# A minibinder at the loop-rich face of CheD

The target was the probable chemoreceptor glutamine deamidase CheD from Pirellulales, with this sequence: MTATLTTRRPETTVGMGQIAVLTGDERASAVLGSCVGVAIYDETKKLGALAHVVLPTSAGRPGTPGKFVDTAITWMLNELRSRGADPRKLRCKLTGGATMFAANGPFQIGQQNIDATRQALAAANVRIVAEHLGGAKGRRITFECDAFTIVVESAGETSVTL

The starting binder was an 86-residue miniprotein: DEEENLEITLQAALNSAAAVLEEYGPPDITVGYIEDGKVKEVPRAEEPGSPEYRKAYTLAIVDLKNRKLYVKRSKDAPWEIKDIPQ

The two are predicted to dock like this:
Amino acid sequence: MTATLTTRRPETTVGMGQIAVLTGDERASAVLGSCVGVAIYDETKKLGALAHVVLPTSAGRPGTPGKFVDTAITWMLNELRSRGADPRKLRCKLTGGATMFAANGPFQIGQQNIDATRQALAAANVRIVAEHLGGAKGRRITFECDAFTIVVESAGETSVTL
Amino acid sequence: DEEENLEITLQAALNSAAAVLEEYGPPDITVGYIEDGKVKEVPRAEEPGSPEYRKAYTLAIVDLKNRKLYVKRSKDAPWEIKDIPQ
């Protein structure tokens, strides 16, 4: 029997402020507006994580680690390292950060999330190798841990694979 | 398909609204509808959340002031009302 392509792979839906840690052929998905989907992974360990990050900075506010960029990046790096990831081999694919309420003023949470995430990843020496960011449309993303790809779907557009 | 595109847009709009409300609190602005995968904001002159206001827009209305999303999944479907999460 050749390798079976099943229609039911393990898949976790990652809600706002949540982080999924993935191994093997596991998949995670999220629907992003202004939130950013931060996928960090080590290809050599078949190990990754997907965070659905909502706001750029905790500023002392309570919340799950995944809710804020600063706490999410810290948590993800510690968790991946504890599972054997080599910090020098970590890579990131970054998605999301749309502006869906742009018409009425300064609410640029999407761009703020993008900027905060770039800064946090640079400080941690984690290279961003692919991006699908900004714009005015929401995204559904699916991160596959075995291929380390992200499929991005937006209304009325051809899907993109990162 | 059109139904899946609408679900992506509605969920993304709901998530974005929740982020705005948490970071900035209820803004002066307010209500929009979904068109072409985007939120199209409407003039503030109309009462947000009223049945007459919802009748003017056919797919979805995001009401940030009252933390509501009003969804009409087709022209003949009933309105659904969802709360924007905390």

The site consisted mostly of loops. Helix 1 of the binder ran from target R140 and E153, past M16, V31 and S34, to L55, R61 and K67. Alongside lay a hydrophobic patch of target M100, F101, F107 and I109, while the binder's strand 2 reached target A136 and K137. All structures and binding changes described here were computed, and none was measured.

## Helix 1 and the binder's loops

The first design combined N5I, A12L and E23V, all in helix 1, and its predicted binding was far weaker than that of the starting parent sequence. Binder N5 had rested on target A155, A12 on M100 and G138, and E23 had formed a salt bridge with R61. The variant had no reliable pose, so its contacts could not be read. Crowding by leucine in an alanine's space was one plausible cause.

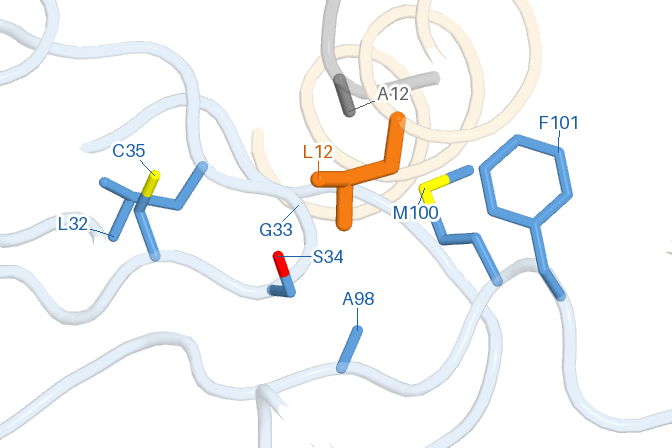
A12L laid onto the parent's pose near target S34, M100 and F101, with the old side chain gray, the new one orange and target residues blue. Each close-up shows one of several predicted models, with close polar atoms joined by dashes; the text counts only contacts that most of the models share.

With D36N, R44Y and L64Y applied, predicted binding was enhanced, and this became the parent sequence. These positions were peripheral: before and after, binder residue 36 grazed target K137, residue 64 grazed F101, and residue 44 had no consistent partner. Elsewhere, binder A12 lost touch with target G138, and E41 with A103. The contacts did not explain the gain.

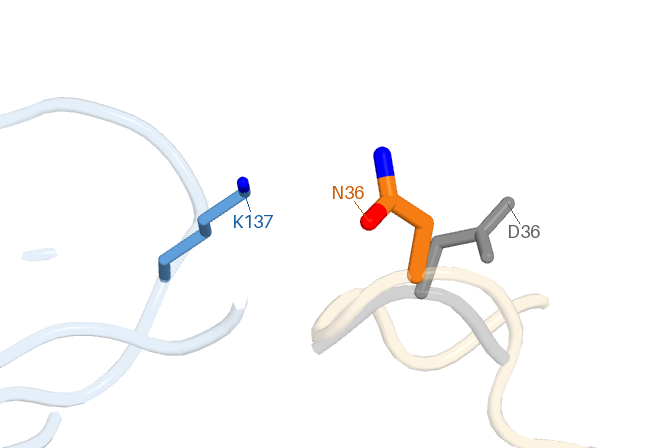
D36N beside target K137.

## The start of helix 1 and strand 2

Together, E4V, I8T and K38W had essentially no effect on modelled binding, and the parent was retained. Valine at binder position 4 gave up the salt bridge to target R140, and tryptophan in strand 2 left A136 and K137. T8 still lay against target R139 and R140, as isoleucine had. The original E4 and K38 contacts therefore looked dispensable, although opposing effects could have cancelled.

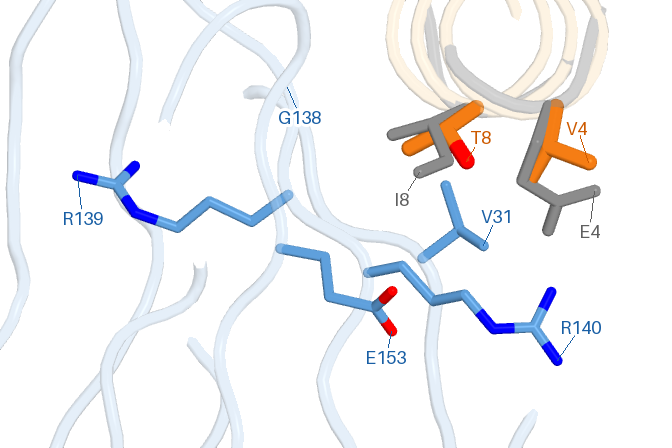
I8T and E4V near target R139, R140 and E153.

Next came E4M, A12F and A19L, for which the computed verdict was a greatly impaired binder with no dependable pose. The parent's A12 and A19 fitted against target M100 and I109. Since removing the E4 salt bridge had just been tolerated, I suspected the two enlarged alanines: a helix lying close to its partner has little room for extra bulk.

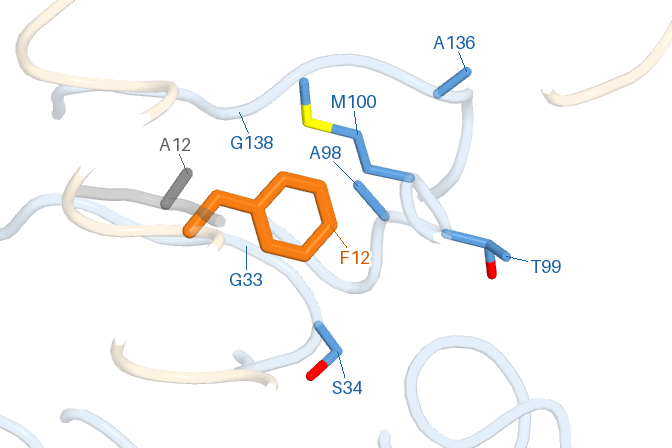
A12F near target S34, M100 and G138.

When the E4R, A13L and K38E design was set against the parent, its predicted binding was far superior, and all three mutations were carried forward. Binder E4 had paired with target R140 but sat near the like-charged E153. Arginine reversed this, pairing with E153 while lying near R140. In helix 1, L13 packed against target F101, which alanine had only brushed. E38 kept the contacts with target A136 and K137, now placing an acid beside that lysine. Each change made chemical sense, but none was tested alone.

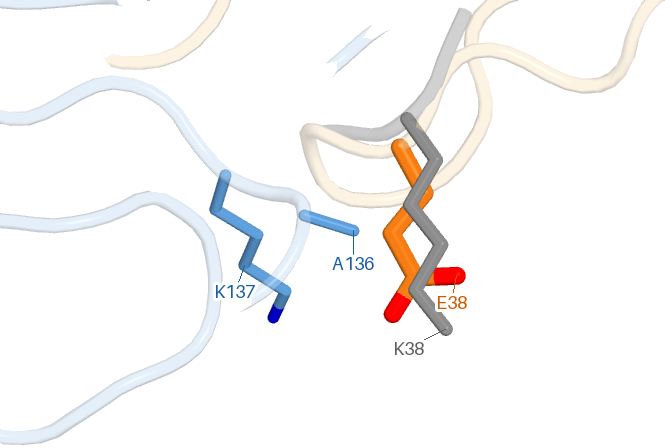
K38E beside target A136 and K137.

## The periphery and the middle of helix 1

The combination of P26E, E35K and E46K weakened predicted binding and was dropped. Binder positions 26 and 46 lay in loops and 35 in strand 1, and none touched the target consistently in either form. The contacts offered no explanation, though the loss of a rigid proline or the shift in overall charge might have mattered.

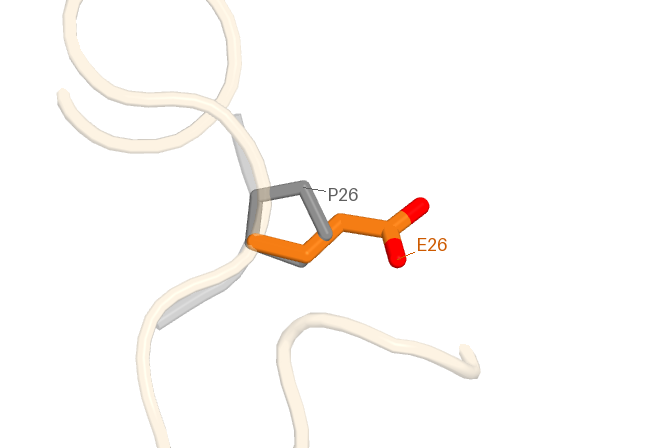
P26E, with no target residue close enough to be drawn.

For the A12M, N15F and P85L design, modelled binding strength seemed far below the parent's, and no pose could be trusted. Binder N15 had hydrogen-bonded to the backbone of target V31, which phenylalanine's side chain cannot do. Both N15 and the loop residue P85 had also touched target M16. All three designs that enlarged binder A12 to a bulky hydrophobic residue had now lost their pose, suggesting a tight space against target M100.

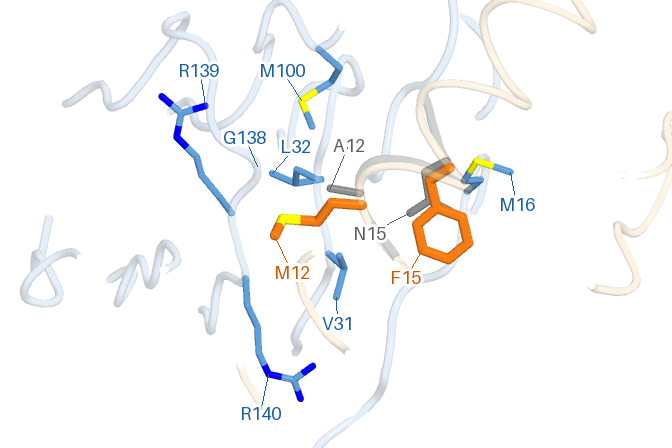
A12M and N15F near target M16, V31 and M100.

With the reversions R4E, L13A and N36D applied, predicted binding was sharply reduced. Binder E4 regained target R140 but again faced the acid of E153, and A13 only skimmed M100 and F101. The backbone hydrogen bond linking binder residue 36 to target K137 survived. Because E38 was still present, it was apparently not enough to sustain the earlier gain.

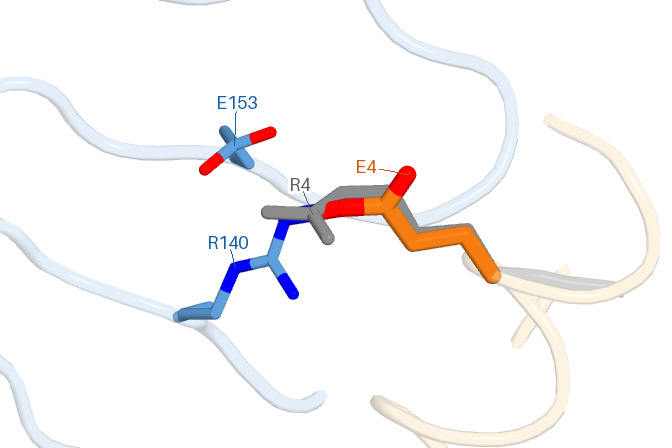
R4E beside target R140 and E153.

## The far end of helix 1

Introducing A19H, V20W and E38Q greatly weakened modelled binding, despite added contacts. Binder H19 kept alanine's contact with target I109 and hydrogen-bonded to S34 and the V54 backbone. W20 spread over target N104, F107 and I109, where valine had only grazed I109. Meanwhile, Q38 lost target K137 and hardly reached A136. Either the bulky rings fitted at a cost, or the missing acid outweighed them, or both.

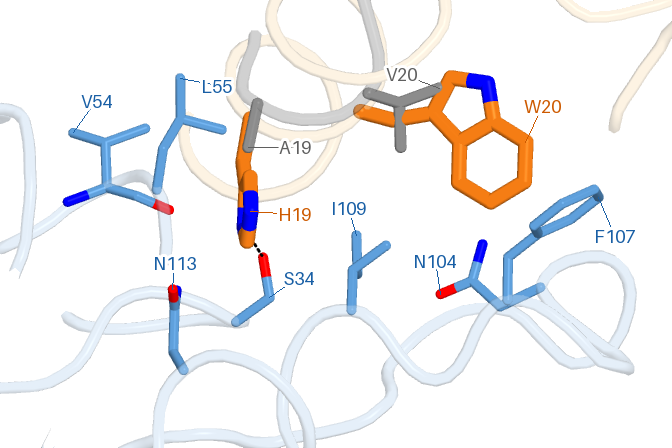
A19H and V20W near target S34, V54, F107 and I109.

The design carrying A17I, E22T and E38L was, by prediction, a much poorer binder. I17 gained a contact with target F101, but binder V62 lost its own. T22 stayed on target L55 yet gave up the salt bridge to K67. L38 still packed against target A136 and K137, now without a charge. Removing two acids from beside target lysines was a likely cause.

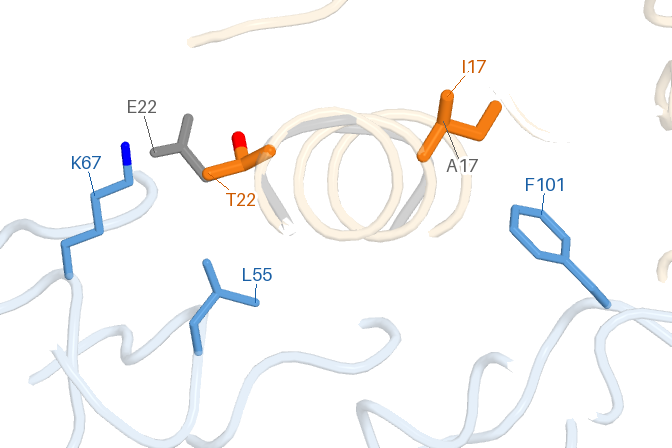
E22T and A17I near target L55, K67 and F101.

Compared with the parent, the E23L, T30F and E41P design had practically indistinguishable computed binding and was not kept. Binder L23 traded the salt bridge with target R61 for contact with I109, while remaining on L55. In strand 1, F30 touched target F101 as threonine had, whereas P41 in strand 2 and V62 both let go of it. Hydrophobic packing may have compensated for the lost ion pair.

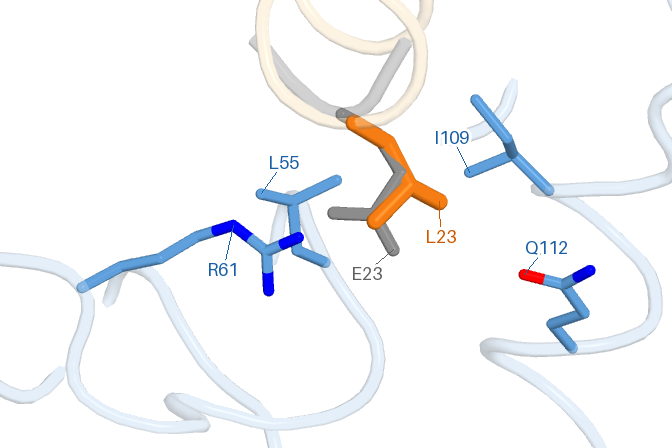
E23L among target L55, R61, I109 and Q112.

## Around target V31, S34 and F101

A12S, S16R and E38D together weakened predicted binding to the target. Binder S12 stayed on target M100 and added a hydrogen bond to the L32 backbone. R16 exchanged serine's bond to the target S34 backbone for bonds to the backbones of T99 and F107. D38 kept its charge but scarcely reached target A136 and K137. I inferred that the short acid, or the bulky arginine, cost more than the new bonds returned.

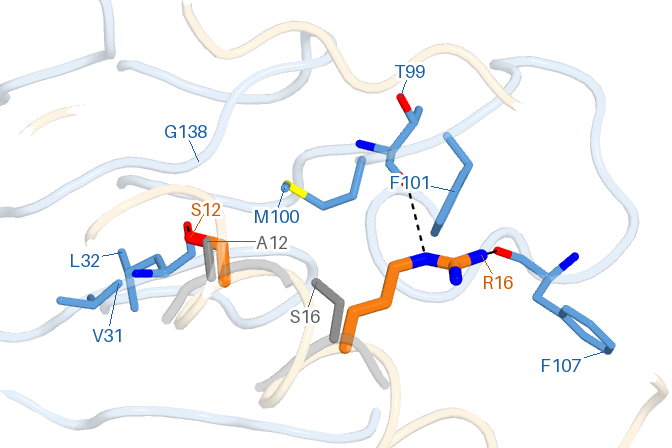
S16R and A12S near target L32, T99, M100 and F107.

Binding strength for the Q11L, P26G and Y64L design was predicted to be far lower than the parent's. Binder L11 lay on target V31 just as glutamine had, G26 stayed clear, and L64 lost tyrosine's marginal contact with F101. The whole pose shifted, however: binder V20 moved onto target F101, V62 left it, and both N36 and E38 came away from K137. That movement could not be pinned on any one mutation.

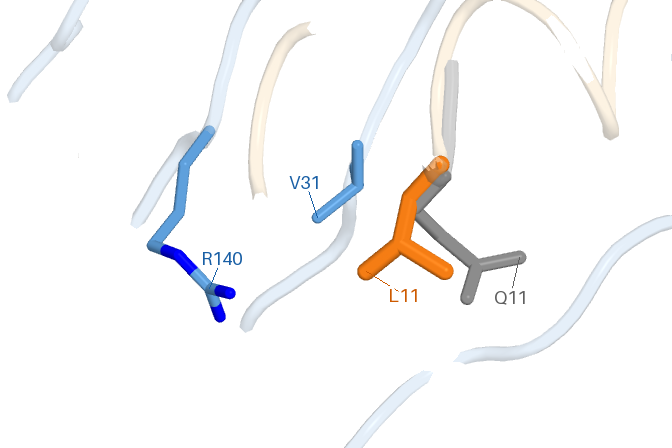
Q11L near target V31 and R140.

With L13A, E23D and E41D applied, modelled binding fell steeply. Binder D23 preserved both the L55 contact and the R61 salt bridge on the target, while residue 41 slid from F101 to A103. A13 still touched target F101, though a methyl group buries much less of an aromatic ring than leucine does. This second large loss involving L13A pointed to the leucine without isolating it.

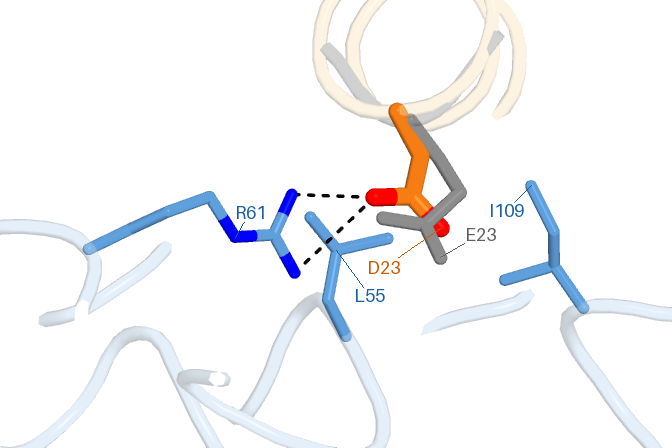
E23D near target L55, R61 and I109.

N15V, S16Q and E41L jointly lowered predicted binding. Binder V15 packed against target M16 and C35 but could not hydrogen-bond to the V31 backbone. Q16 bonded to the backbone of target M100 instead of S34, and L41 added A102 to its F101 contact. The extra packing apparently did not make up for the original hydrogen bonds from the binder's helix.

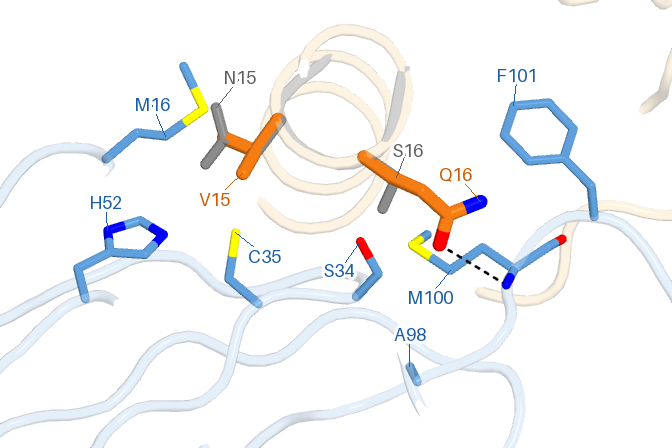
S16Q and N15V near target M16, S34, C35 and M100.

## The rim by target K137 and E153

For Q11W, P27A and N36L, the computed verdict was a severely impaired binder. W11 still rested on target V31, and L36 kept the backbone hydrogen bond to K137. Binder loop residue 27 merely went from grazing target F107 to grazing N104. The contacts left the loss unexplained, although both hydrophobic replacements of binder Q11 had now appeared in much weaker predictions.

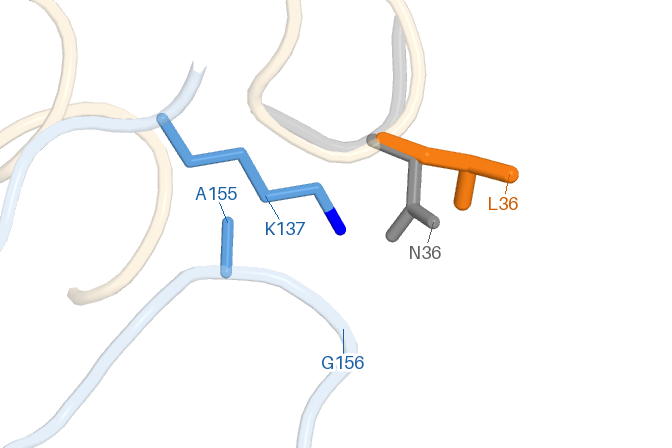
N36L near target K137, A155 and G156.

Set against the parent, the R4K, N36S and E41D design was about equal in predicted binding and did not replace it. Binder K4 reproduced arginine's salt bridge to target E153, and S36 retained the backbone bond to K137. D41 lost contact with target F101 at no evident cost, which further implicated L13A or E23D in the earlier design containing E41D.

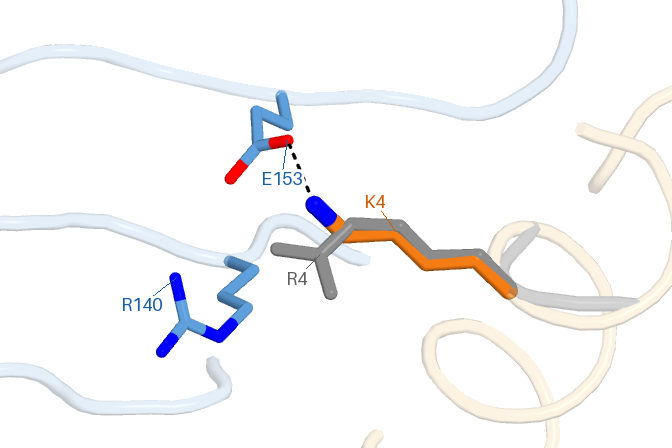
R4K beside target R140 and E153.

## What the CheD surface favors

The best design overall came from the fifth round and carried E4R, A13L, D36N, K38E, R44Y and L64Y. It had a confidently modelled interface and far stronger predicted binding than the start.

Its sequence was: DEERNLEITLQALLNSAAAVLEEYGPPDITVGYIENGEVKEVPYAEEPGSPEYRKAYTLAIVDYKNRKLYVKRSKDAPWEIKDIPQ

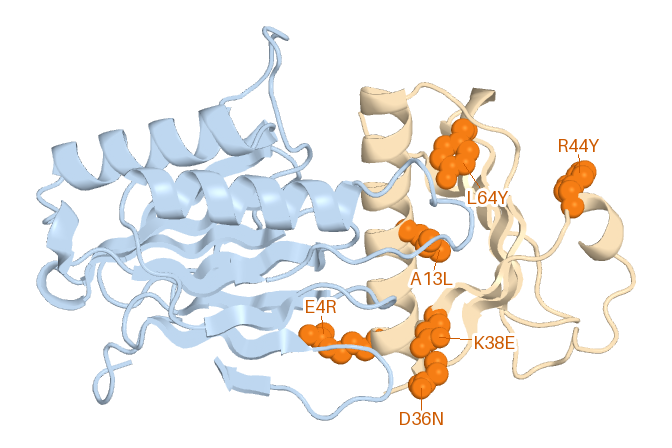
The final complex, with the target pale blue, the binder pale orange and side chains differing from the start as orange spheres.

Mutations always came in threes, so the preferences at single positions remained inferences. The predictions favored a binder whose helix 1 carried most of the interface, with arginine or lysine at position 4 facing target E153 and leucine at 13 against F101. They favored small residues at binder positions 12 and 19, against target M100 and I109, and the compact polar N15 and S16, bonded to the backbones of target V31 and S34.

Along the edges, the preferred binder kept Q11 on target V31, E22 paired with K67, and a full-length glutamate at 38 beside K137. Binder position 23 accepted glutamate or leucine, position 36 asparagine or serine, and position 41 appeared permissive. The predictions argued against bulk at binder position 12, against replacing the helix's hydrogen-bonding residues or the loop prolines, and against assuming that more contacts meant a better fit.